# Reading a minibinder interface on PTS subunit IIA

The target is subunit IIA of a Lactobacillus PTS sugar transporter. Its binding site spans helices and loops and mixes nonpolar, polar and charged residues.

Target sequence: MAKFTKNDIQLKVEASDCFDAIQKSADLLIASNAITENYVKEIFATYKKFGPYFVIAPGIALAHSRPSKSVRHKAISLITLKSPINFGNKENDPVFIVCVIASTNGNDHIALLKQLGQFLGIRNNIEFLKRAEGQKDVCKIVTLLNKKWEE

Starting minibinder, 64 residues: DENEEIVREFKRQAPRDSDDPDLVRRLVEILREFARSKKHSPAFLRAFAKLLIFELKIDKEERQ

All structures and effects on binding here are computed, not measured. Each mutant is compared with its parent, the best design so far, and replacements are always in the binder.

## Helix 2, the loop and their neighbors

Q: Binder F34 rests against target K114, G117 and Q118, while binder A47 grazes target I56 and A57. How is binding affected by F34D + A47G?

A: Very negatively, by prediction. D34 has no steady contact, and binder L27, I30 and E33 lose contacts too. Trading a ring for a charge may loosen helix 2, and glycine may destabilize helix 3, but their effects are not separated.

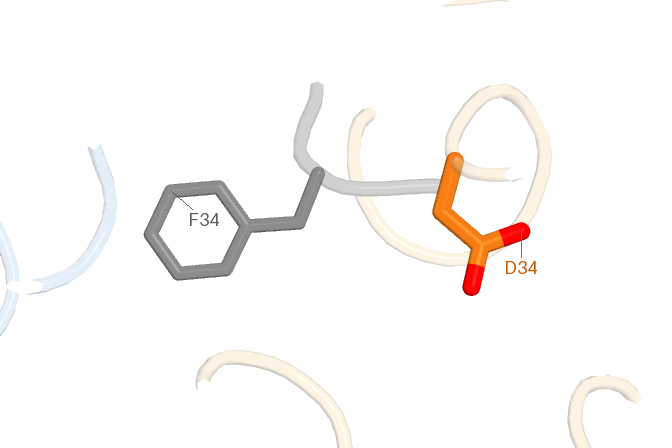
F34D with the old binder laid onto the new pose, old side chain gray and new orange; target residues, blue in close-ups, are too distant to appear. These views use one predicted model apiece and draw its polar contacts as dashes; a bond that most other predictions lack is treated as absent in the text.

Q: Binder H40 hydrogen-bonds to the backbone of target G117 and Q118 and touches G121. Any binding penalty from H40V?

A: None; it is a predicted bonus, and this mutant becomes the parent. V40 gives up the hydrogen bonds and lies against target G121 and W149, suggesting that nonpolar packing suits this spot better.

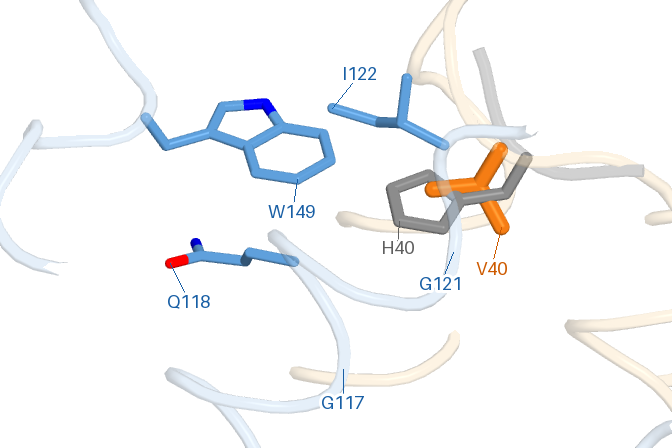
H40V beside target G117, Q118, G121 and W149.

Q: Binder L23, in helix 2, leans on target I110. Would L23M hurt the binder's grip?

A: No, predicted binding holds steady, and the parent stays. Methionine also meets target I110, probably doing the same nonpolar job.

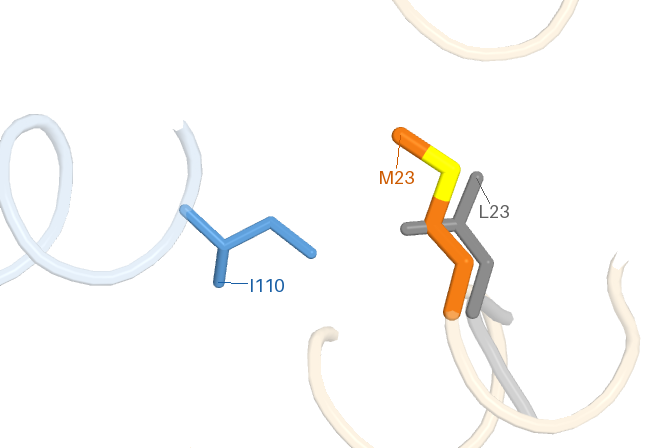
L23M beside target I110.

Q: In the binder's loop, K39 touches target I122, and V40 touches target G121 and W149. True or false: K39E + V40I would favor binding.

A: True, as modelled, and both carry forward. E39 still meets target I122, while I40 keeps only target G121. The contacts do not explain the gain, and neither replacement can take sole credit.

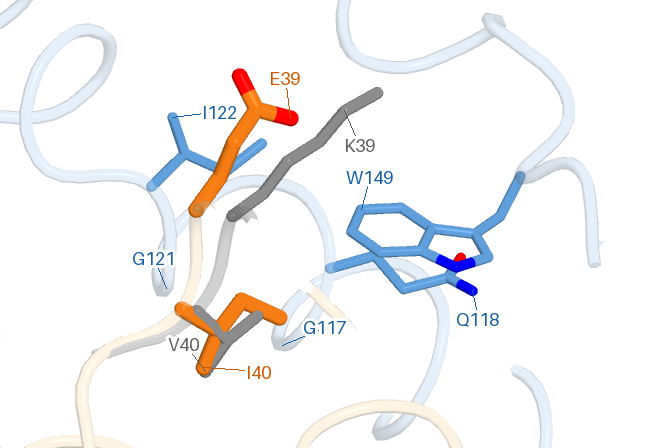
K39E + V40I near target G121, I122 and W149.

Q: Binder E33 forms a salt bridge with target K114, hydrogen-bonds to Q118 and touches E151; binder L52 brushes target L113. Does E33L + L52K weaken or strengthen binding?

A: It greatly weakens predicted binding and is dropped. L33 keeps only packing contacts, while K52 hydrogen-bonds to target H109 and presses on L113. Placing a charge against that leucine may be costly, though the pair leaves this uncertain.

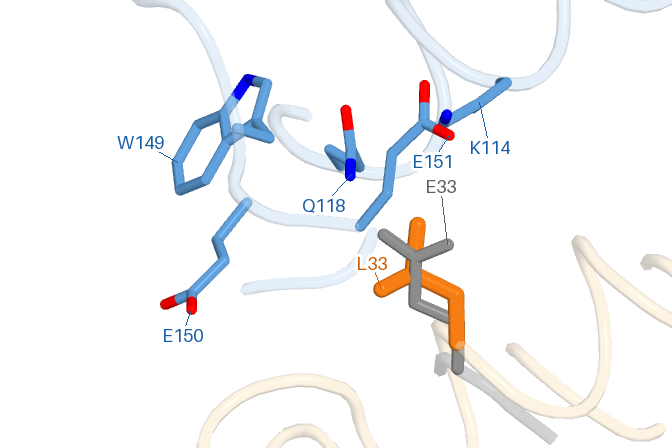
E33L near target K114, Q118 and E151.

## Along helices 2 and 3

Q: Binder F54, in helix 3, lies against target Y53. How is binding affected by F54T?

A: Hardly at all in the prediction, so the parent stays. Threonine still reaches target Y53, although binder K50 loses its salt bridge to target E91. The binder's ring appears dispensable.

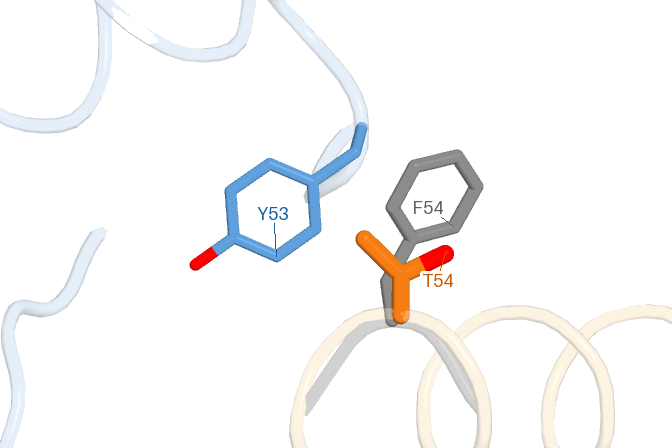
F54T beside target Y53.

Q: Binder R26, in helix 2, hydrogen-bonds to target N107. Any penalty from R26H?

A: None is predicted, and no bonus either, so R26 remains. Histidine loses the bond and only skims target I110, suggesting that the bond contributes little.

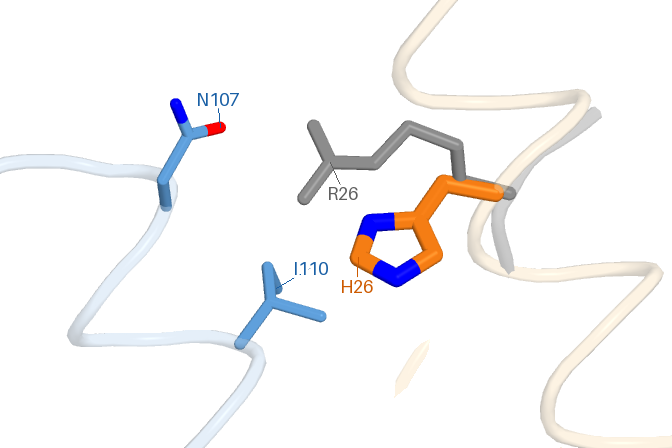
R26H near target N107 and I110.

Q: Binder E33 pairs with target K114 and also contacts Q118 and E151. Would E33S hurt the binder's grip?

A: No, binding is expected to hold steady, and the parent is kept. Serine scarcely reaches those residues, so the salt bridge seems optional. This points toward L52K in the earlier pair, although leucine at 33 is untested alone.

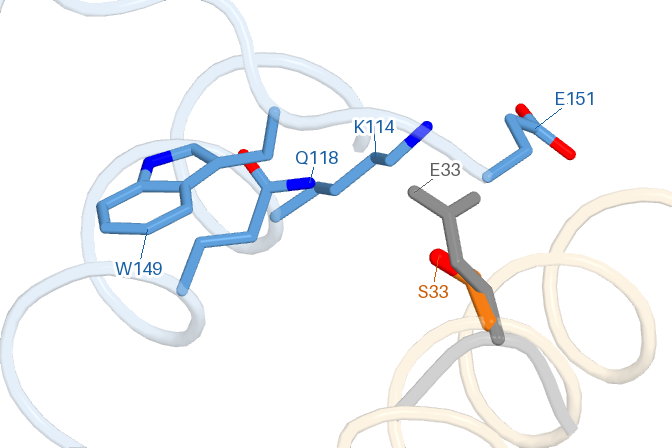
E33S near target K114, Q118 and E151.

Q: Binder I40 sits on target G121, and binder I58, in helix 3, contacts target F50, Y53 and R66. True or false: I40H + I58F would favor binding.

A: False; predicted binding falls sharply, and the parent stands. H40 regains its backbone hydrogen bonds, F58 trades target Y53 for T46, and binder F44 loses target I56. Given H40V, histidine probably contributes to the loss, but the bulkier F58 may too.

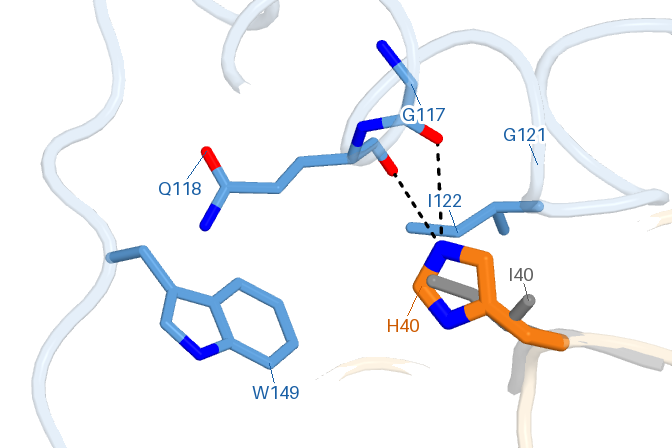
I40H beside target G117, Q118 and G121.

Q: In binder helix 3, A47 grazes target I56 and A57, while L51 rests on target Y53 and I56. Does A47R + L51F weaken or strengthen binding?

A: It strengthens predicted binding, giving a new parent. R47 lies along target A57 and P58, and F51 contacts target Y53, F54, I56, H64 and L113. Binder F48 also gains target I56, and binder E55 hydrogen-bonds to target Y53. The larger side chains plausibly fill this mostly nonpolar surface better, though their shares are unknown.

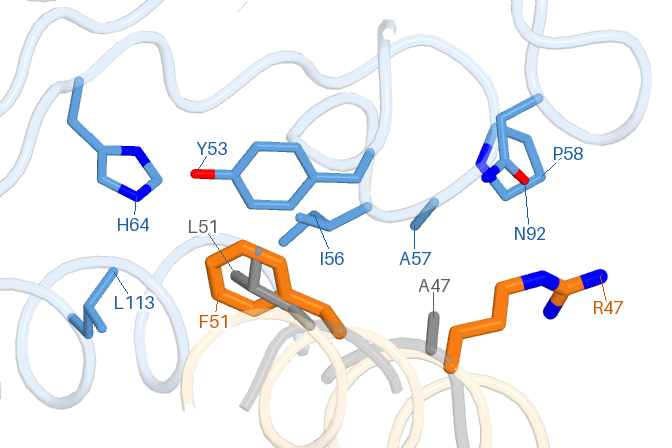
A47R + L51F among target Y53, I56, A57, P58, H64 and L113.

## Helix ends, the loop and nearby contacts

Q: In binder helix 2, L23 meets target I110 and I30 meets target K114. How is binding affected by L23M + I30V?

A: It isn't, really, by prediction, and neither is kept. Both contacts survive, so these positions seem to tolerate similar nonpolar side chains.

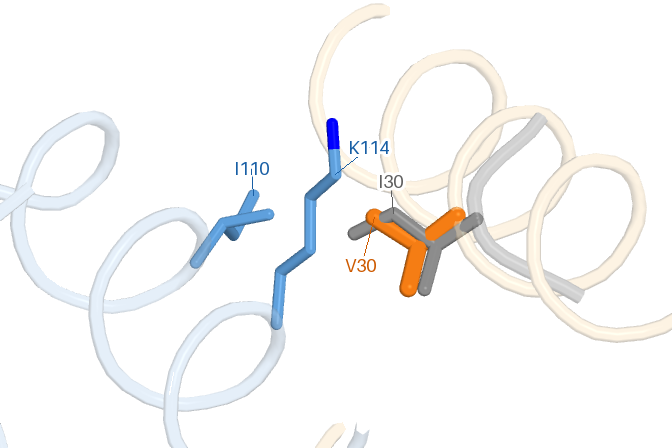
I30V near target I110 and K114.

Q: Binder E39 touches target I122; binder E62, late in helix 3, forms a salt bridge with target K49 and touches F50 and R66. Any penalty from E39R + E62A?

A: Neither penalty nor bonus is predicted, and the parent stays. R39 keeps target I122, while A62 retains only target R66. Unless the effects cancel, neither negative charge seems important.

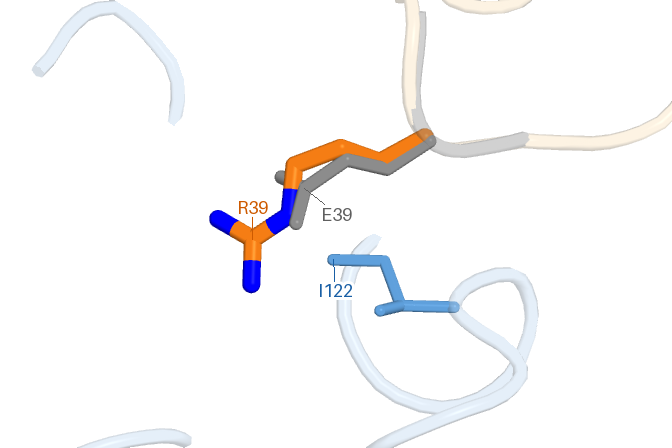
E39R beside target I122.

Q: Binder F54 still rests on target Y53. Would F54I hurt the binder's grip?

A: No, modelled binding is about the same, so phenylalanine stays. Isoleucine, like threonine, preserves the contact, which apparently needs no aromatic partner.

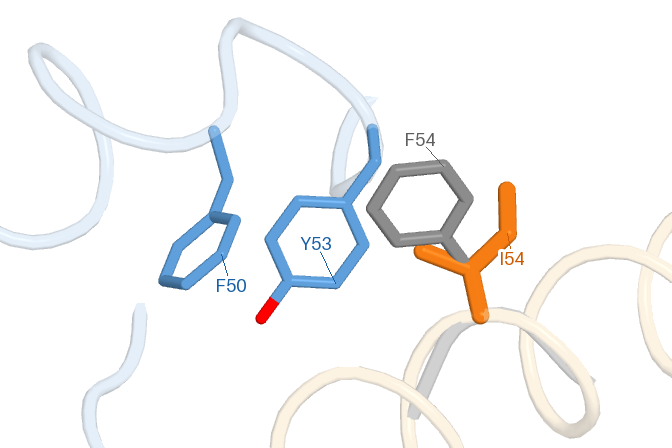
F54I near target F50 and Y53.

Q: Binder L23 and E39 contact target I110 and I122, respectively. True or false: L23M + E39R would favor binding.

A: False; predicted binding is essentially unaffected, and the parent remains. Both contacts persist, and R39 also reaches target W149, apparently to little benefit.

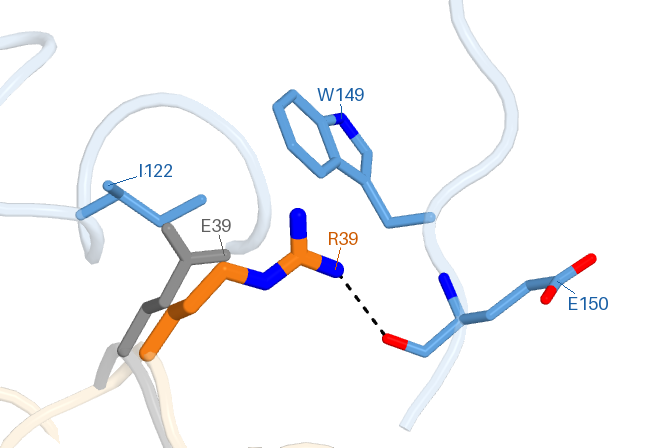
E39R near target I122, W149 and E150.

## Facing the target helix around K114

Q: Binder E33 bonds with target K114 and Q118, while binder F48, in helix 3, sits against target I56 and L113. Does E33R + F48L weaken or strengthen binding?

A: It weakens computed binding and is dropped. R33 puts a positive charge near target K114, and L48 makes no lasting contact. Repulsion, lost packing or both could be responsible.

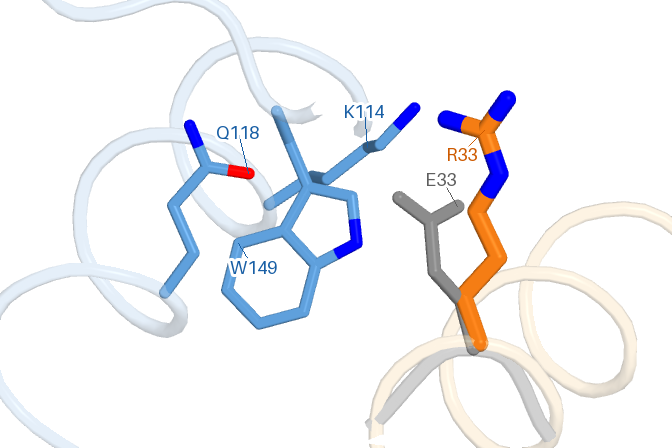
E33R near target K114, Q118 and W149.

Q: Binder F34 covers target K114, G117 and Q118. How is binding affected by F34S?

A: Negatively, by prediction, so F34 stays. Serine hydrogen-bonds to target Q118 but loses the packing, and binder F48 loses target I56 and L113. The ring probably both covers the target helix and supports neighboring contacts.

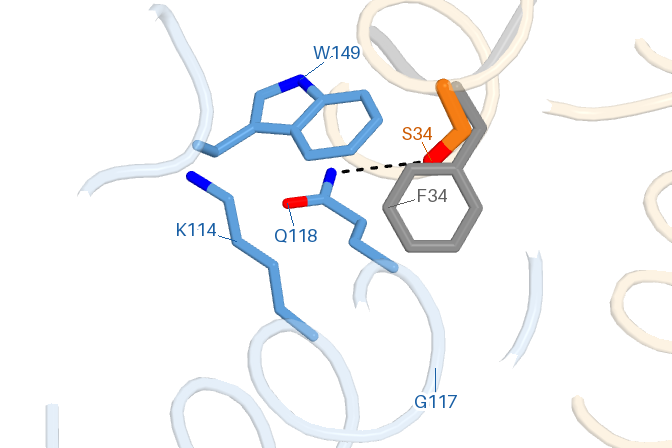
F34S beside target K114, G117 and Q118.

Q: Binder F34 covers that same patch, while binder F44, in helix 3, nestles among target I56, A57, G117, L120 and G121. Any penalty from F34Y + F44D?

A: Yes, a large predicted one, and the parent stands. Y34 keeps the packing and adds hydrogen bonds to the target backbone. D44 exchanges its packing for a salt bridge with target R123, and binder F48 loses its contacts. A charge in that nonpolar spot is the likelier cause, though F44D is not isolated.

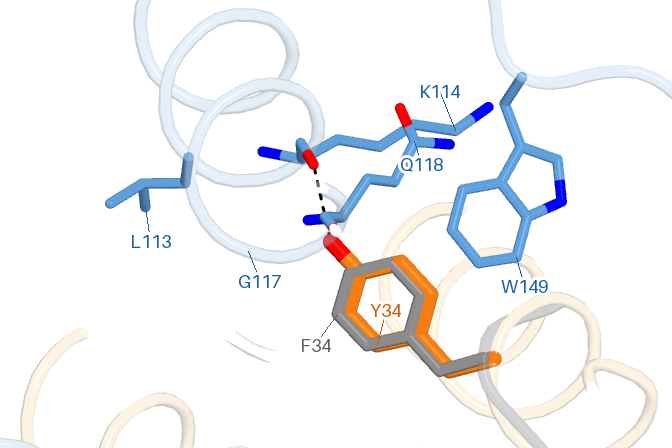
F34Y beside target L113, K114, G117 and Q118.

## The whole interface

The best design carries K39E + H40I + A47R + L51F relative to the start. It is predicted to bind far better, with a confidently modelled interface.

Final sequence: DENEEIVREFKRQAPRDSDDPDLVRRLVEILREFARSKEISPAFLRRFAKFLIFELKIDKEERQ

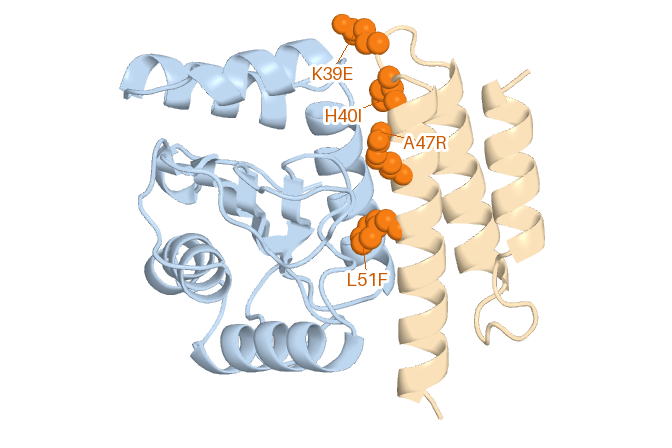
The final complex, with the target pale blue, the binder pale orange and side chains that differ from the start as orange spheres.

The predictions favor a binder that lays large nonpolar side chains across the target's Y53 to P58 loop and L113 to G121 helix. Binder F34 and a branched nonpolar residue at 40 have support from single replacements. Support for binder F44, F48 and the combination of R47 with F51 comes from paired replacements only.

Binder positions 23 and 30 accept similar nonpolar residues, 54 accepts smaller branched ones, and 39 takes either charge. The polar bonds of binder R26, E33 and E62 appear to add little predicted affinity.

The predictions argue against small polar residues at binder position 34 and histidine at 40. Less certainly, they disfavor aspartate at 44, lysine at 52, arginine at 33, a smaller residue at 48 and a bulkier one at 58. On this surface, they favor keeping nonpolar packing over trading it for a hydrogen bond or salt bridge.